Learning an antibody interface on carbon storage regulator, one variant at a time

The target is carbon storage regulator from Planctomycetaceae, and the binder is an antibody Fv, numbered sequentially along each chain.

Target sequence: MGWIRKESALLVLSRKTGESLLINDFQVTVGWIRFNKVQLVVSGVGDMLPVKQMLYMNEKIKVTTEIEIVVVNIRDEKVRVGITAPPGTAIQRL

Starting design, heavy chain then light chain: VH: QVQLQQSGAEVKKPGESLKISCEASGYTSILPNIGWVRQMPGKGLEWMGIINIYQGTTRYSPPFQGQVTITADRSITTAYLEWSSLKASDTAMYYCARMGFSLRGKSNSPWGQGTLVTVSS VL: DIQMTQSPDSLAVSLGERATINCESSQTLYSSKYKINFLAWYQQKPGQPPKLLISWASTRASGVPDRFSGSGSGTSFTLTISSLQAEDVAVYYCQQWYGDTITFGQGTRLEIK

The two are predicted to dock like this:
């Protein structure tokens, strides 16, 4: 269930609370979901100090200067996230 | 390329306060986690603690908890190590370091050049 | 706290010969979640900051010559220099970051015999 980015096109994925994505060296986990907002937790593998950030729909977090995650929508206890990343980026559901 | 530039050497007396700095540049990610490491003269490396510069969250090695304060100024991507009252036993070289490692390809985990702190009467 | 013990404390090796430094941890450094070991090796030359040699037990860092290799898993790890060069005179440290703390081994001083 992983792939390597060949283009910079937006990739849209659904995640539930506690589920994660591995984007290159970054693990992005859904901490909690509310009806209009979500907490994303960004960490490096084995990183002791993650970044926790609350996002409303259509808000973005820049994991790097080239990798961005946007909250597309929240429905049925799932968040749909859009990932913009350069070619060669590895993305994998965890 | 991440680079870490530390403040210059310090000569202090016991009881004085001190704040040394570690400026990070070239960060391209949300995880600018900077660690501080002490090396007493002729001794090995001792991890003191770590800070996330953007959120200000910290974790200390138990022997250093309450002995030093690690802070940051995210507007200039700088971490600090601070003593409220220096002791002669604080004489050491102090390094800052990024201790993140890449799972994909070869890692780049820079250390600062070091800040020598000398505490004597 | 995870204790890190290196052996030997010092060793002398002839130029061109193999040098071997061991590191033992008091607890496993292997993560079944990530299937990797949280062990790094550093080189510190006199008057210089430490330099990363190996991450994840066996992955060479950028700019590190092929003569440096790391091996081992779980609680026992080895740094090997296959053909010692004069510039390899240094103190070598292993480091873990598996738990809630970071700890270093006590260091191994490597000299030319």
């Amino acid at each position: 269930m992983g792939w390597i980015r060949k283009e910079s096109a937006l990739l849209v994925l659904s995640r539930k609370t506690g589920e994660s994505l591995l984007i290159n060296d970054f693990q992005v986990t859904v901490g909690w979901i509310r009806f209009n907002k979500v907490q994303l937790v960004v960490s490096g593998v084995g990183d002791m100090l993650p970044v926790k950030q609350m996002l409303y729909m259509n808000e973005k977090i820049k994991v790097t200067t080239e990798i961005e995650i946007v909250v597309v929508n929240i429905r049925d206890e799932k968040v749909r996230v859009g990932i913009t990343a350069p070619p060669g980026t590895a993305i994998q559901r965890l | 390329q991440v680079q870490l530039q530390q403040s210059g050497a310090e000569v202090k007396k016991p009881g004085e306060s001190l704040k040394i700095s570690c400026e990070a540049s070239g960060y391209t990610s949300i995880l600018p986690n900077i660690g501080w490491v002490r090396q007493m003269p002729g001794k090995g490396l001792e991890w003191m603690g770590i800070i996330n510069i953007y959120q200000g969250t910290t974790r200390y090695s138990p022997p250093f908890q309450g002995q030093v304060t690690i802070t940051a100024d995210r507007s200039i991507t700088t971490a600090y190590l601070e003593w409220s009252s220096l002791k002669a036993s604080d004489t050491a070289m102090y390094y800052c370091a990024r201790m993140g490692f890449s799972l994909r390809g070869k890692s780049n985990s820079p250390w600062g050049q070091g800040t020598l702190v000398t505490v004597s009467s | 706290d995870i204790q890190m013990t290196q052996s030997p404390d010092s060793l002398a090796v002839s130029l061109g010969e193999r040098a071997t430094i061991n590191c033992e941890s008091s607890q496993t450094l292997y993560s079944s979640k990530y299937k990797i070991n949280f062990l790094a090796w550093y080189q510190q030359k006199p008057g210089q900051p430490p330099k990363l040699l190996i991450s994840w037990a066996s992955t060479r860092a950028s700019g590190v010559p092929d003569r440096f290799s790391g091996s081992g898993s779980g609680t026992s790890f080895t740094l090997t220099i296959s053909s010692l060069q004069a510039e390899d005179v240094a103190v070598y440290y292993c480091q873990q970051w598996y738990g809630d703390t970071i700890t270093f081994g006590q260091g191994t001083r490597l000299e030319i015999k």

Every structure and outcome below is computed by a structural model, not measured; the effects are plausible but remain unverified predictions.

What happens when the starting design takes heavy-chain L31G + Q55N + L103S, one substitution in each heavy-chain CDR? The variant is predicted to destabilize the complex, so the starting design remains the running best. Leu31 packs on target Phe26, Val42, Ser43 and Val51, whereas Gly31 holds no steady contact. Asn55 loses Gln55's hydrogen bond to the backbone of target Lys52, and Ser103 loses Leu103's packing on target Val45. A likely reason is the loss of nonpolar side chains from a largely nonpolar surface, though the three effects cannot be separated.

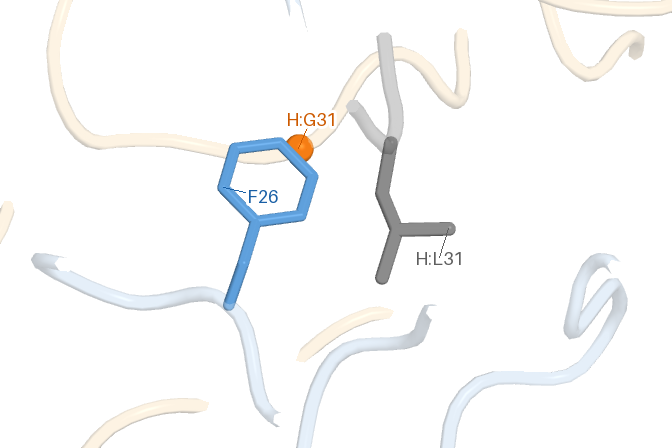
Close-up of heavy-chain L31G, the old binder laid onto the new pose, with the old side chain gray, the new one orange and target Phe26 blue. In every panel, a dashed line is a polar contact in that particular model; some don't hold up in repeat predictions, and the text doesn't count them.

Would heavy-chain S29R + N52Y + R104N, again spread over the three heavy-chain CDRs, suit the target? It is much less likely to bind, by the model, and is not carried forward. In the running best, Ser29 packs on target Phe26, Asn52 on Leu49, and Arg104 on Asn24 and Ala90. The variant has no reliable predicted placement, so its new contacts cannot be read. Two much larger side chains, at 29 and 52, may crowd the interface, but no single substitution can be blamed.

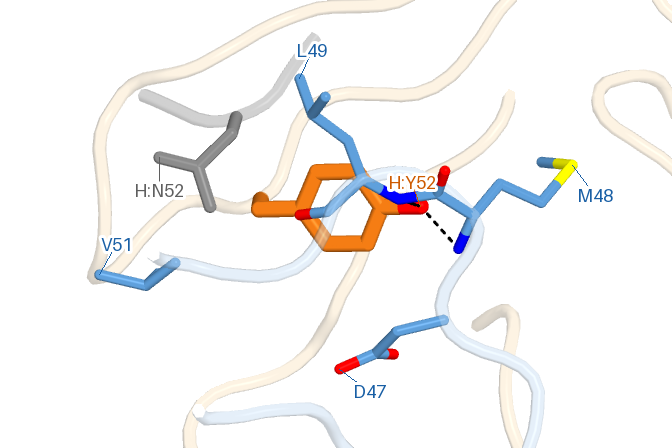
Close-up of heavy-chain N52Y, with target Asp47, Met48, Leu49 and Val51.

How does the running best respond to heavy-chain T57D in CDR-H2 + R104K in CDR-H3 + light-chain F38D in CDR-L1? The variant is expected to be a far weaker binder, and the running best stands. Thr57 makes only slight contact with target Leu49, and Arg104 packs on Asn24 and Ala90. Light-chain Phe38 packs on target Val45 and Gly46; replacing that aromatic ring with a charged Asp is a plausible source of trouble. The modelled position is too uncertain to show what each new residue does.

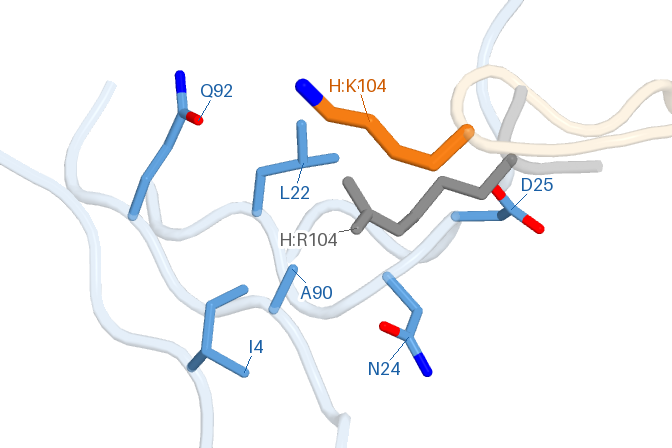
Close-up of heavy-chain R104K, with target Ile4, Leu22, Asn24, Asp25, Ala90 and Gln92.

Can heavy-chain I30T + N33S, both in CDR-H1, work alongside light-chain K33Y in CDR-L1? The combination is predicted to destabilize the complex strongly, leaving the running best unchanged. Ile30 packs on target Val42, Val51, Ile61 and Val63, and Asn33 hydrogen-bonds to Asp47 and to the backbone of Leu49. Thr is more polar than Ile, and Ser is shorter than Asn, so both may serve these contacts less well. Light-chain Lys33 touches target Gln27 only lightly. Without a trustworthy pose, the individual contributions stay unknown.

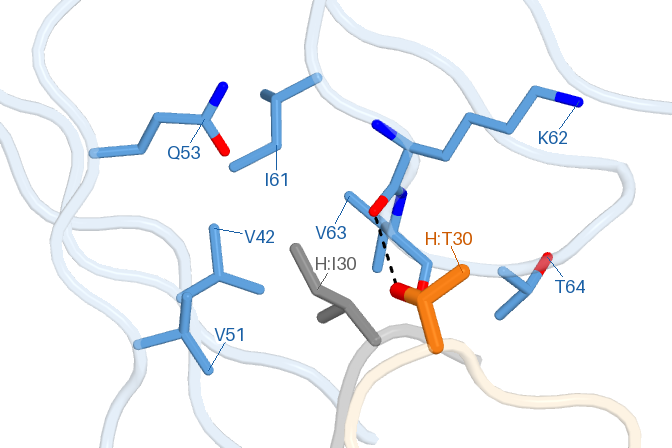
Close-up of heavy-chain I30T, with target Val42, Val51, Gln53, Ile61, Lys62, Val63 and Thr64.

Does heavy-chain L31M + L103Y, combined with light-chain Y34V in CDR-L1, change the picture? The variant is predicted to leave stability about the same, and the running best is kept. Met31 retains Leu31's contacts with target Phe26, Val42, Ser43 and Val51 and adds Pro50, consistent with one flexible nonpolar side chain replacing another. Tyr103 packs on target Asp25 but gives up Val45. Light-chain Val34 still packs on Val45 but loses Tyr34's hydrogen bond to Gln27. Gains and losses may roughly cancel.

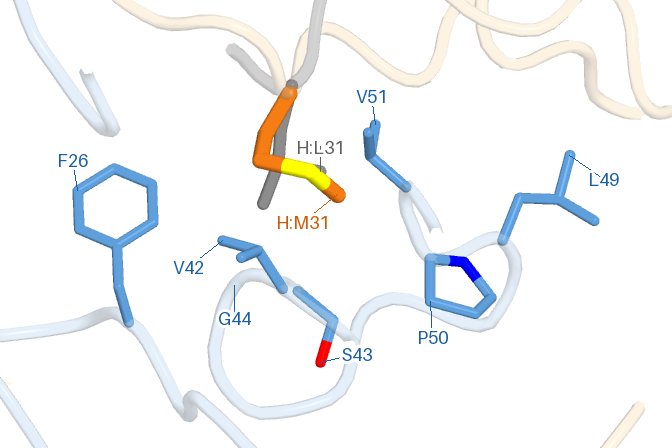
Close-up of heavy-chain L31M, with target Phe26, Val42, Ser43, Gly44, Leu49, Pro50 and Val51.

What should we expect from heavy-chain I30V + N33W in CDR-H1 + R104N in CDR-H3? This variant is far less likely to bind, by the model, so nothing is carried forward. Val30 is a mild change in chemistry, still nonpolar but smaller than Ile30. Trp33 is a greater one: it replaces a compact amide that hydrogen-bonds to target Asp47 and the Leu49 backbone with a bulky aromatic ring. That mismatch is a reasonable suspect, but the pose is unreliable and Asn104 also replaces Arg104, which packs on target Asn24 and Ala90.

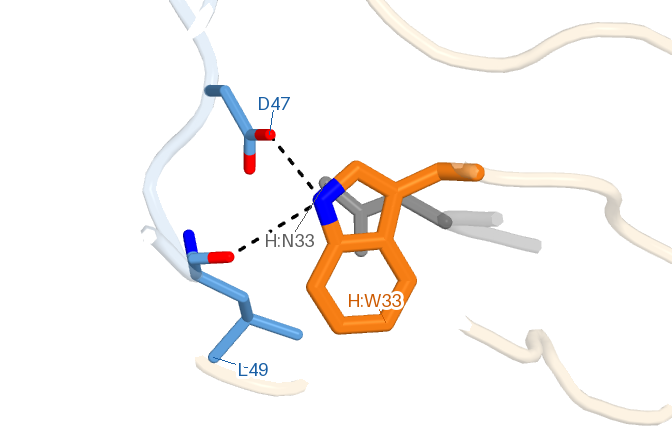
Close-up of heavy-chain N33W, with target Asp47 and Leu49.

How does heavy-chain L103R + N108E, both in CDR-H3, fare with light-chain D100N in CDR-L3? It is predicted to stabilize the complex, and all three substitutions enter the running best. Arg103 gives up Leu103's packing on target Val45 but keeps the hydrogen bond from its backbone to Asp25. Its positive charge near that acidic residue may help, although no salt bridge is seen. Glu108 has no steady target contact, and light-chain Asn100, like Asp100, only grazes Met48. Heavy-chain Leu31 also gains packing on target Pro50.

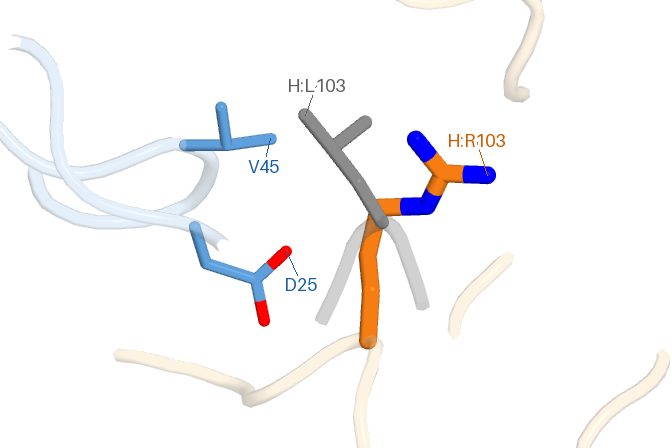
Close-up of heavy-chain L103R, with target Asp25 and Val45.

Is there room for heavy-chain S29I + Q55F + F101L, one substitution in each heavy-chain CDR? The variant is expected to bind much more weakly, and the running best stays in place. Ile29 loses Ser29's packing on target Phe26. Phe55 still packs on Val51 but cannot replace Gln55's hydrogen bond to the Lys52 backbone, because its side chain is nonpolar. Position 101 has no steady target contact in either version. Nearby, Ile30 loses its backbone pairing with target Val63 and Asn33 its hydrogen bond to the Leu49 backbone, so the damage extends beyond the substituted residues.

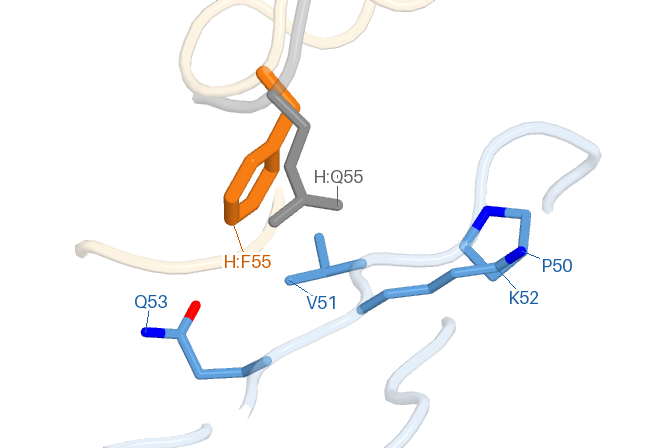
Close-up of heavy-chain Q55F, with target Pro50, Val51, Lys52 and Gln53.

Could heavy-chain N33R in CDR-H1 + M99N in CDR-H3 + light-chain Y34A in CDR-L1 improve matters? By the model, the variant is much less likely to bind, so the running best is retained. Asn33 packs on target Leu49 and hydrogen-bonds to its backbone, while Met99 makes only slight contact with Asp47. Light-chain Tyr34 packs on target Val45 and hydrogen-bonds to Gln27; Ala34 is too small to keep both roles. This may contribute, but the new pose is not dependable and the substitutions cannot be separated.

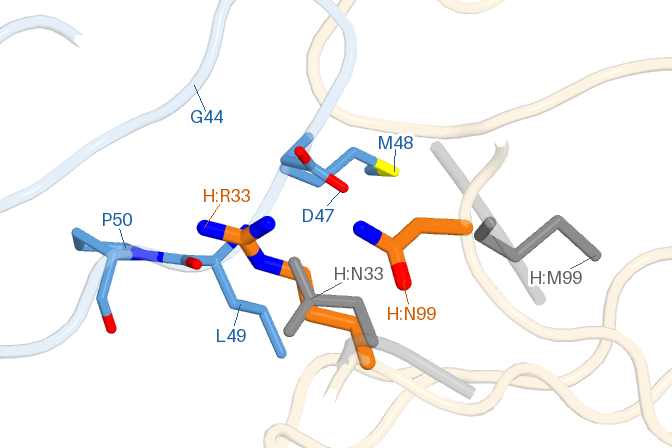
Close-up of heavy-chain N33R and M99N, the variant laid onto the earlier design's pose, with target Gly44, Asp47, Met48, Leu49 and Pro50.

What follows from heavy-chain P32L + N33Q in CDR-H1 + light-chain Y98F in CDR-L3? The variant is expected to be a stronger binder, and all three substitutions are carried forward. Gln33 packs on target Asp47 and Leu49, and hydrogen-bonds to Asp47 and the Leu49 backbone. Its amide matches Asn33's chemistry with a longer reach, a likely advantage. Leu32 and light-chain Phe98 make no steady target contact. The loop also shifts: Ser29 trades packing on Phe26 for a hydrogen bond to the Val63 backbone, and Thr28 loses its backbone pairing with Thr65.

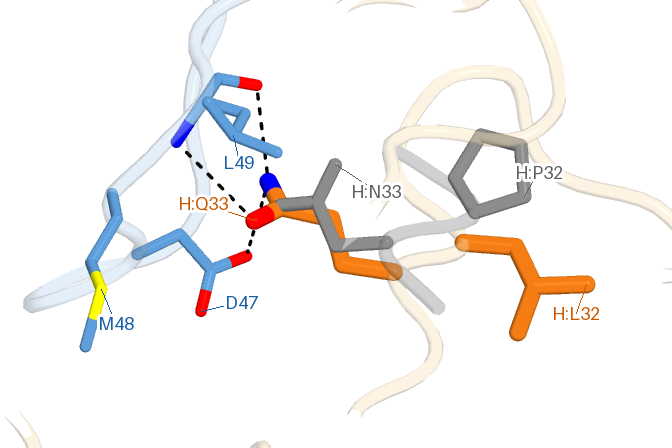
Close-up of heavy-chain N33Q and P32L, with target Asp47, Met48 and Leu49.

What do heavy-chain Y54N in CDR-H2 + R103H in CDR-H3 + light-chain F38T in CDR-L1 do together? They are predicted to destabilize the complex, and the running best is unchanged. All three positions lose their target contacts: Tyr54's packing on Val51 and hydrogen bond to Gln53, Arg103's backbone hydrogen bond to Asp25, and light-chain Phe38's packing on Val45 and Gly46. Smaller, more polar side chains at 54 and 38 offer less nonpolar surface, a probable part of the cost. Some CDR-H1 contacts return, but evidently do not compensate.

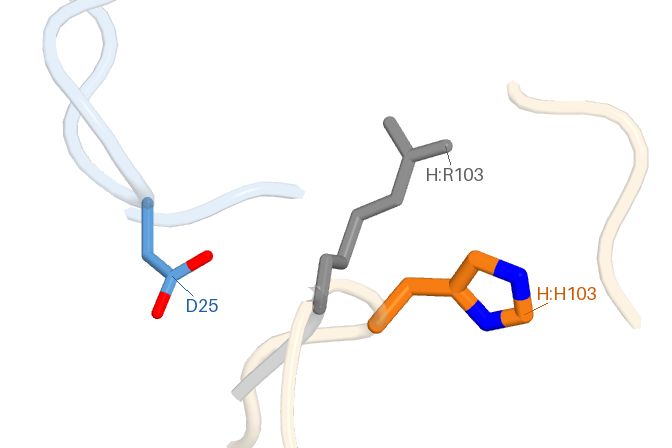
Close-up of heavy-chain R103H, with target Asp25.

Are heavy-chain T58L in CDR-H2 + S102T in CDR-H3 + light-chain I102L in CDR-L3 mild enough to be harmless? The variant is expected to be a weaker binder and is set aside. Ser102 hydrogen-bonds to target Asp25; Thr102 packs on Gly44 instead. Thr keeps the hydroxyl but is bulkier, which may disturb the fit. Leu58 touches Leu49 as lightly as Thr58 did, and light-chain Leu102 still packs on Met48. Heavy-chain Arg104 also loses its hydrogen bond to target Asn24.

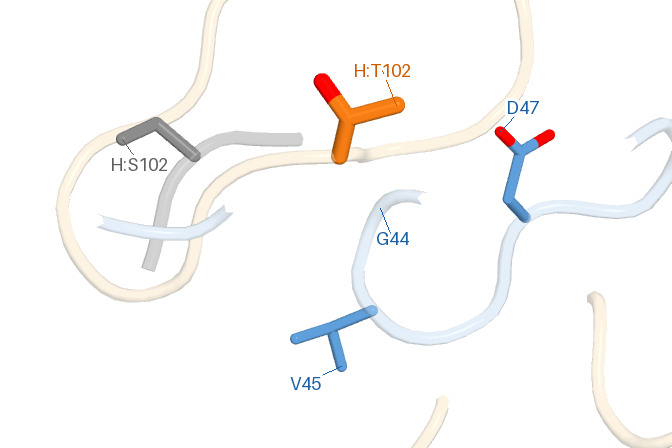
Close-up of heavy-chain S102T, the old binder laid onto the new pose, with target Gly44, Val45 and Asp47.

Would heavy-chain Q33R in CDR-H1 + T57G in CDR-H2 + light-chain F38N in CDR-L1 strengthen the interface? The variant is predicted to destabilize the complex severely, so the running best holds. Arg33 only skims target Leu49, losing Gln33's hydrogen bonds to Asp47 and the Leu49 backbone. Opposite charge near Asp47 is evidently not enough here. Light-chain Asn38 also keeps only faint contact with Val45 and Gly46, while Gly57 touches Leu49 as slightly as Thr57 did. The split between these losses is unresolved.

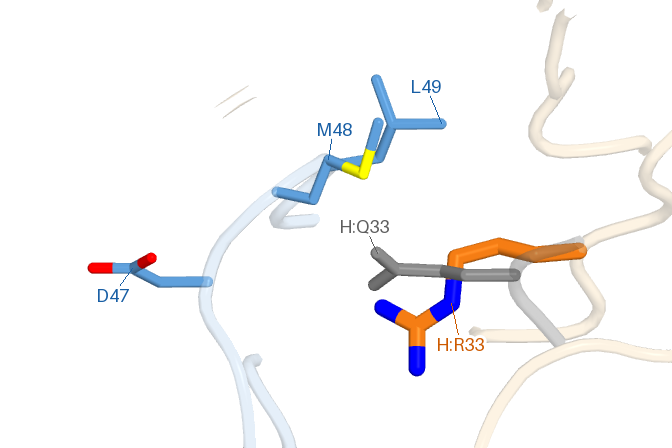
Close-up of heavy-chain Q33R, with target Asp47, Met48 and Leu49.

How do heavy-chain Y54W + T58F in CDR-H2 and R104I in CDR-H3 balance out? The model expects essentially unchanged binding, and the running best is kept. Trp54 loses Tyr54's packing on target Val51 and hydrogen bond to Gln53. Ile104 gives up Arg104's hydrogen bond to Asn24, yet packs on Asn24 and Asp25 and gains a backbone hydrogen bond to Asp25. Those gains may offset the losses. Phe58, like Thr58, makes only slight contact with Leu49.

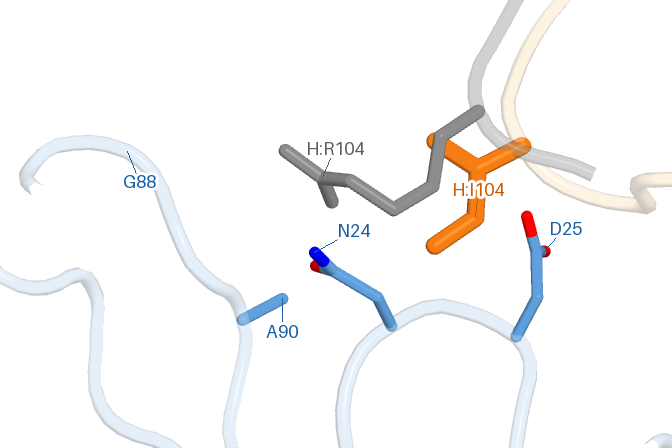
Close-up of heavy-chain R104I, with target Asn24, Asp25, Gly88 and Ala90.

What comes of heavy-chain N52L + Q55D in CDR-H2 + light-chain W97F in CDR-L3? The variant is more likely to bind, by the model, and all three substitutions join the running best. Leu52 replaces Asn52's hydrogen bond to the Leu49 backbone with packing on both Leu49 and Val51, a plausible gain of nonpolar contact. Light-chain Phe97 packs on target Gly46, where Trp97 made only light contact. Asp55 loses Gln55's contacts with Val51 and Lys52, so its own contribution is unclear.

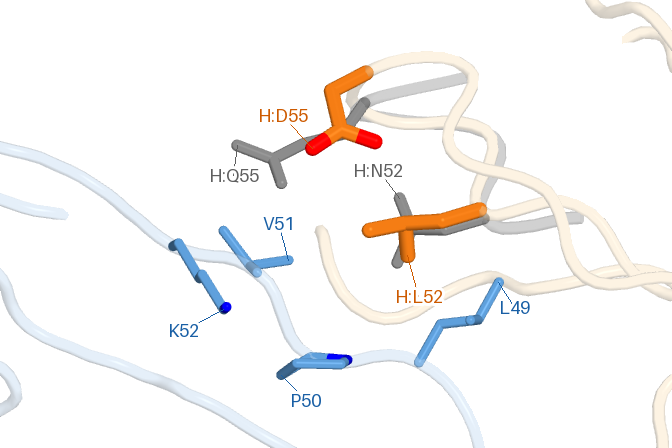
Close-up of heavy-chain N52L and Q55D, with target Leu49, Pro50, Val51 and Lys52.

Do heavy-chain L31F in CDR-H1 + I50W in CDR-H2 + light-chain F38Q in CDR-L1 fit this interface? The variant is predicted to be a much weaker binder, and the running best remains. Leu31 packs on target Phe26, Val42, Ser43, Val51 and Val63, Ile50 on Leu49, and light-chain Phe38 on Gly46. Phe31 and Trp50 are nonpolar but bulkier, so crowding is one possible explanation; Gln38 also removes an aromatic ring. The uncertain pose leaves the cause open.

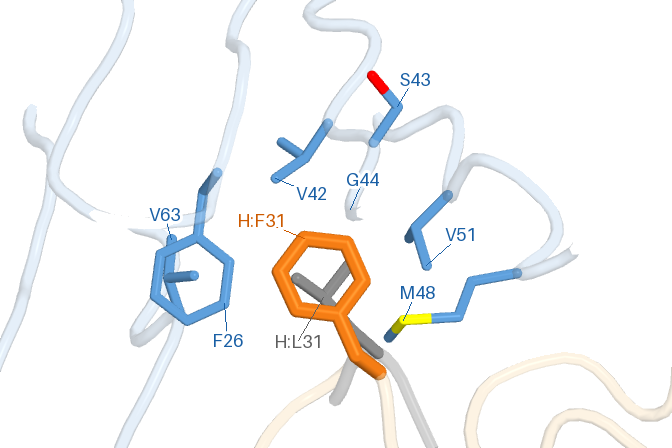
Close-up of heavy-chain L31F, with target Phe26, Val42, Ser43, Gly44, Met48, Val51 and Val63.

What if heavy-chain L31E in CDR-H1 + S102Q in CDR-H3 join light-chain F97K in CDR-L3? The complex is predicted to be strongly destabilized, and none of the three is carried forward. Glu31 keeps only Phe26 from Leu31's set of target contacts, as might be expected of a charged side chain on a nonpolar patch. Gln102 loses Ser102's hydrogen bond to Asp25, and light-chain Lys97 barely reaches Gly46. Arg103 and Arg104 also lose their hydrogen bonds to target Asp25 and Asn24.

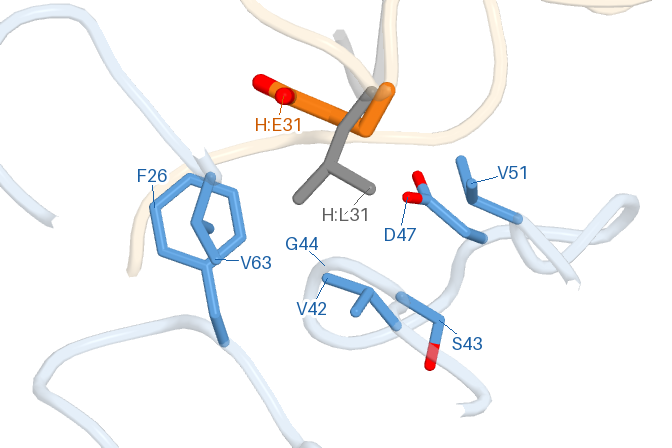
Close-up of heavy-chain L31E, with target Phe26, Val42, Ser43, Gly44, Asp47, Val51 and Val63.

Can the running best absorb heavy-chain L31M in CDR-H1 + R98I in CDR-H3 + light-chain Y34K in CDR-L1? The variant is far less likely to bind, by the model, and the running best stays. Met31 keeps most of Leu31's contacts, losing Val63 but adding Asp47. Ile98, being uncharged, cannot maintain Arg98's salt bridge with target Asp47, a likely cost. Light-chain Lys34 still packs on Val45 but loses Tyr34's hydrogen bond to Gln27. A new salt bridge from heavy-chain Arg104 to Asp25 does not rescue the prediction.

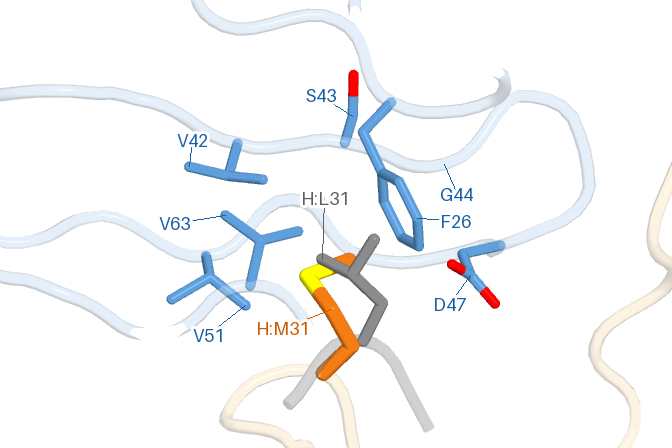
Close-up of heavy-chain L31M, with target Phe26, Val42, Ser43, Gly44, Asp47, Val51 and Val63.

The overall best is therefore the design carrying heavy-chain P32L + N33Q + N52L + Q55D + L103R + N108E and light-chain W97F + Y98F + D100N. It is predicted to bind far better than the starting design.

Overall best design, heavy chain then light chain: VH: QVQLQQSGAEVKKPGESLKISCEASGYTSILLQIGWVRQMPGKGLEWMGIILIYDGTTRYSPPFQGQVTITADRSITTAYLEWSSLKASDTAMYYCARMGFSRRGKSESPWGQGTLVTVSS VL: DIQMTQSPDSLAVSLGERATINCESSQTLYSSKYKINFLAWYQQKPGQPPKLLISWASTRASGVPDRFSGSGSGTSFTLTISSLQAEDVAVYYCQQFFGNTITFGQGTRLEIK

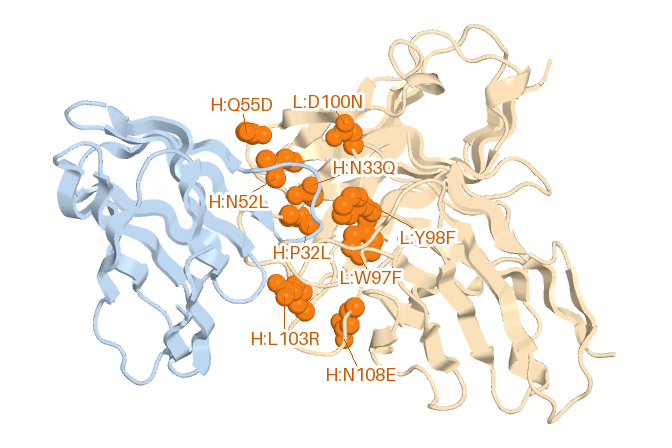
The whole complex, with the target pale blue, the binder pale orange and the side chains that differ from the start shown as orange spheres.

What does this target want from a binder? The predictions favor nonpolar side chains over the strand patch of Phe26, Val42, Val51, Ile61 and Val63. Heavy-chain Ile30 and Leu31 fill that role. Met31 is tolerated in one setting, while Gly, Glu and Phe at 31 appear only in losing variants. Leu52 extends the nonpolar contact to Leu49 and Val51.

Around Asp47 and Leu49, they favor Gln at heavy-chain 33; Ser, Trp and Arg there all accompany large losses. Arg98 adds a salt bridge to Asp47 and looks worth keeping, though it is tested only once. Near Asp25, Ser102 and Arg103 are the favored pair. Position 104 is more forgiving, since Ile there belongs to a variant that holds level.

On the light chain, the predictions favor aromatic residues beside the Val45 and Gly46 loop: Phe38, Phe97 and Tyr34, the last also hydrogen-bonding to Gln27. Every polar or charged replacement tried at 38 sits in a losing variant, as does Lys97. Val34 is tolerated once, but Ala and Lys there accompany large losses.

The main things to avoid are charge on the nonpolar patch, unproven bulk in the heavy-chain CDRs, and loss of the polar contacts to Asp25 and Asp47. Because substitutions always arrive in threes, these are preferences to test individually, not settled rules.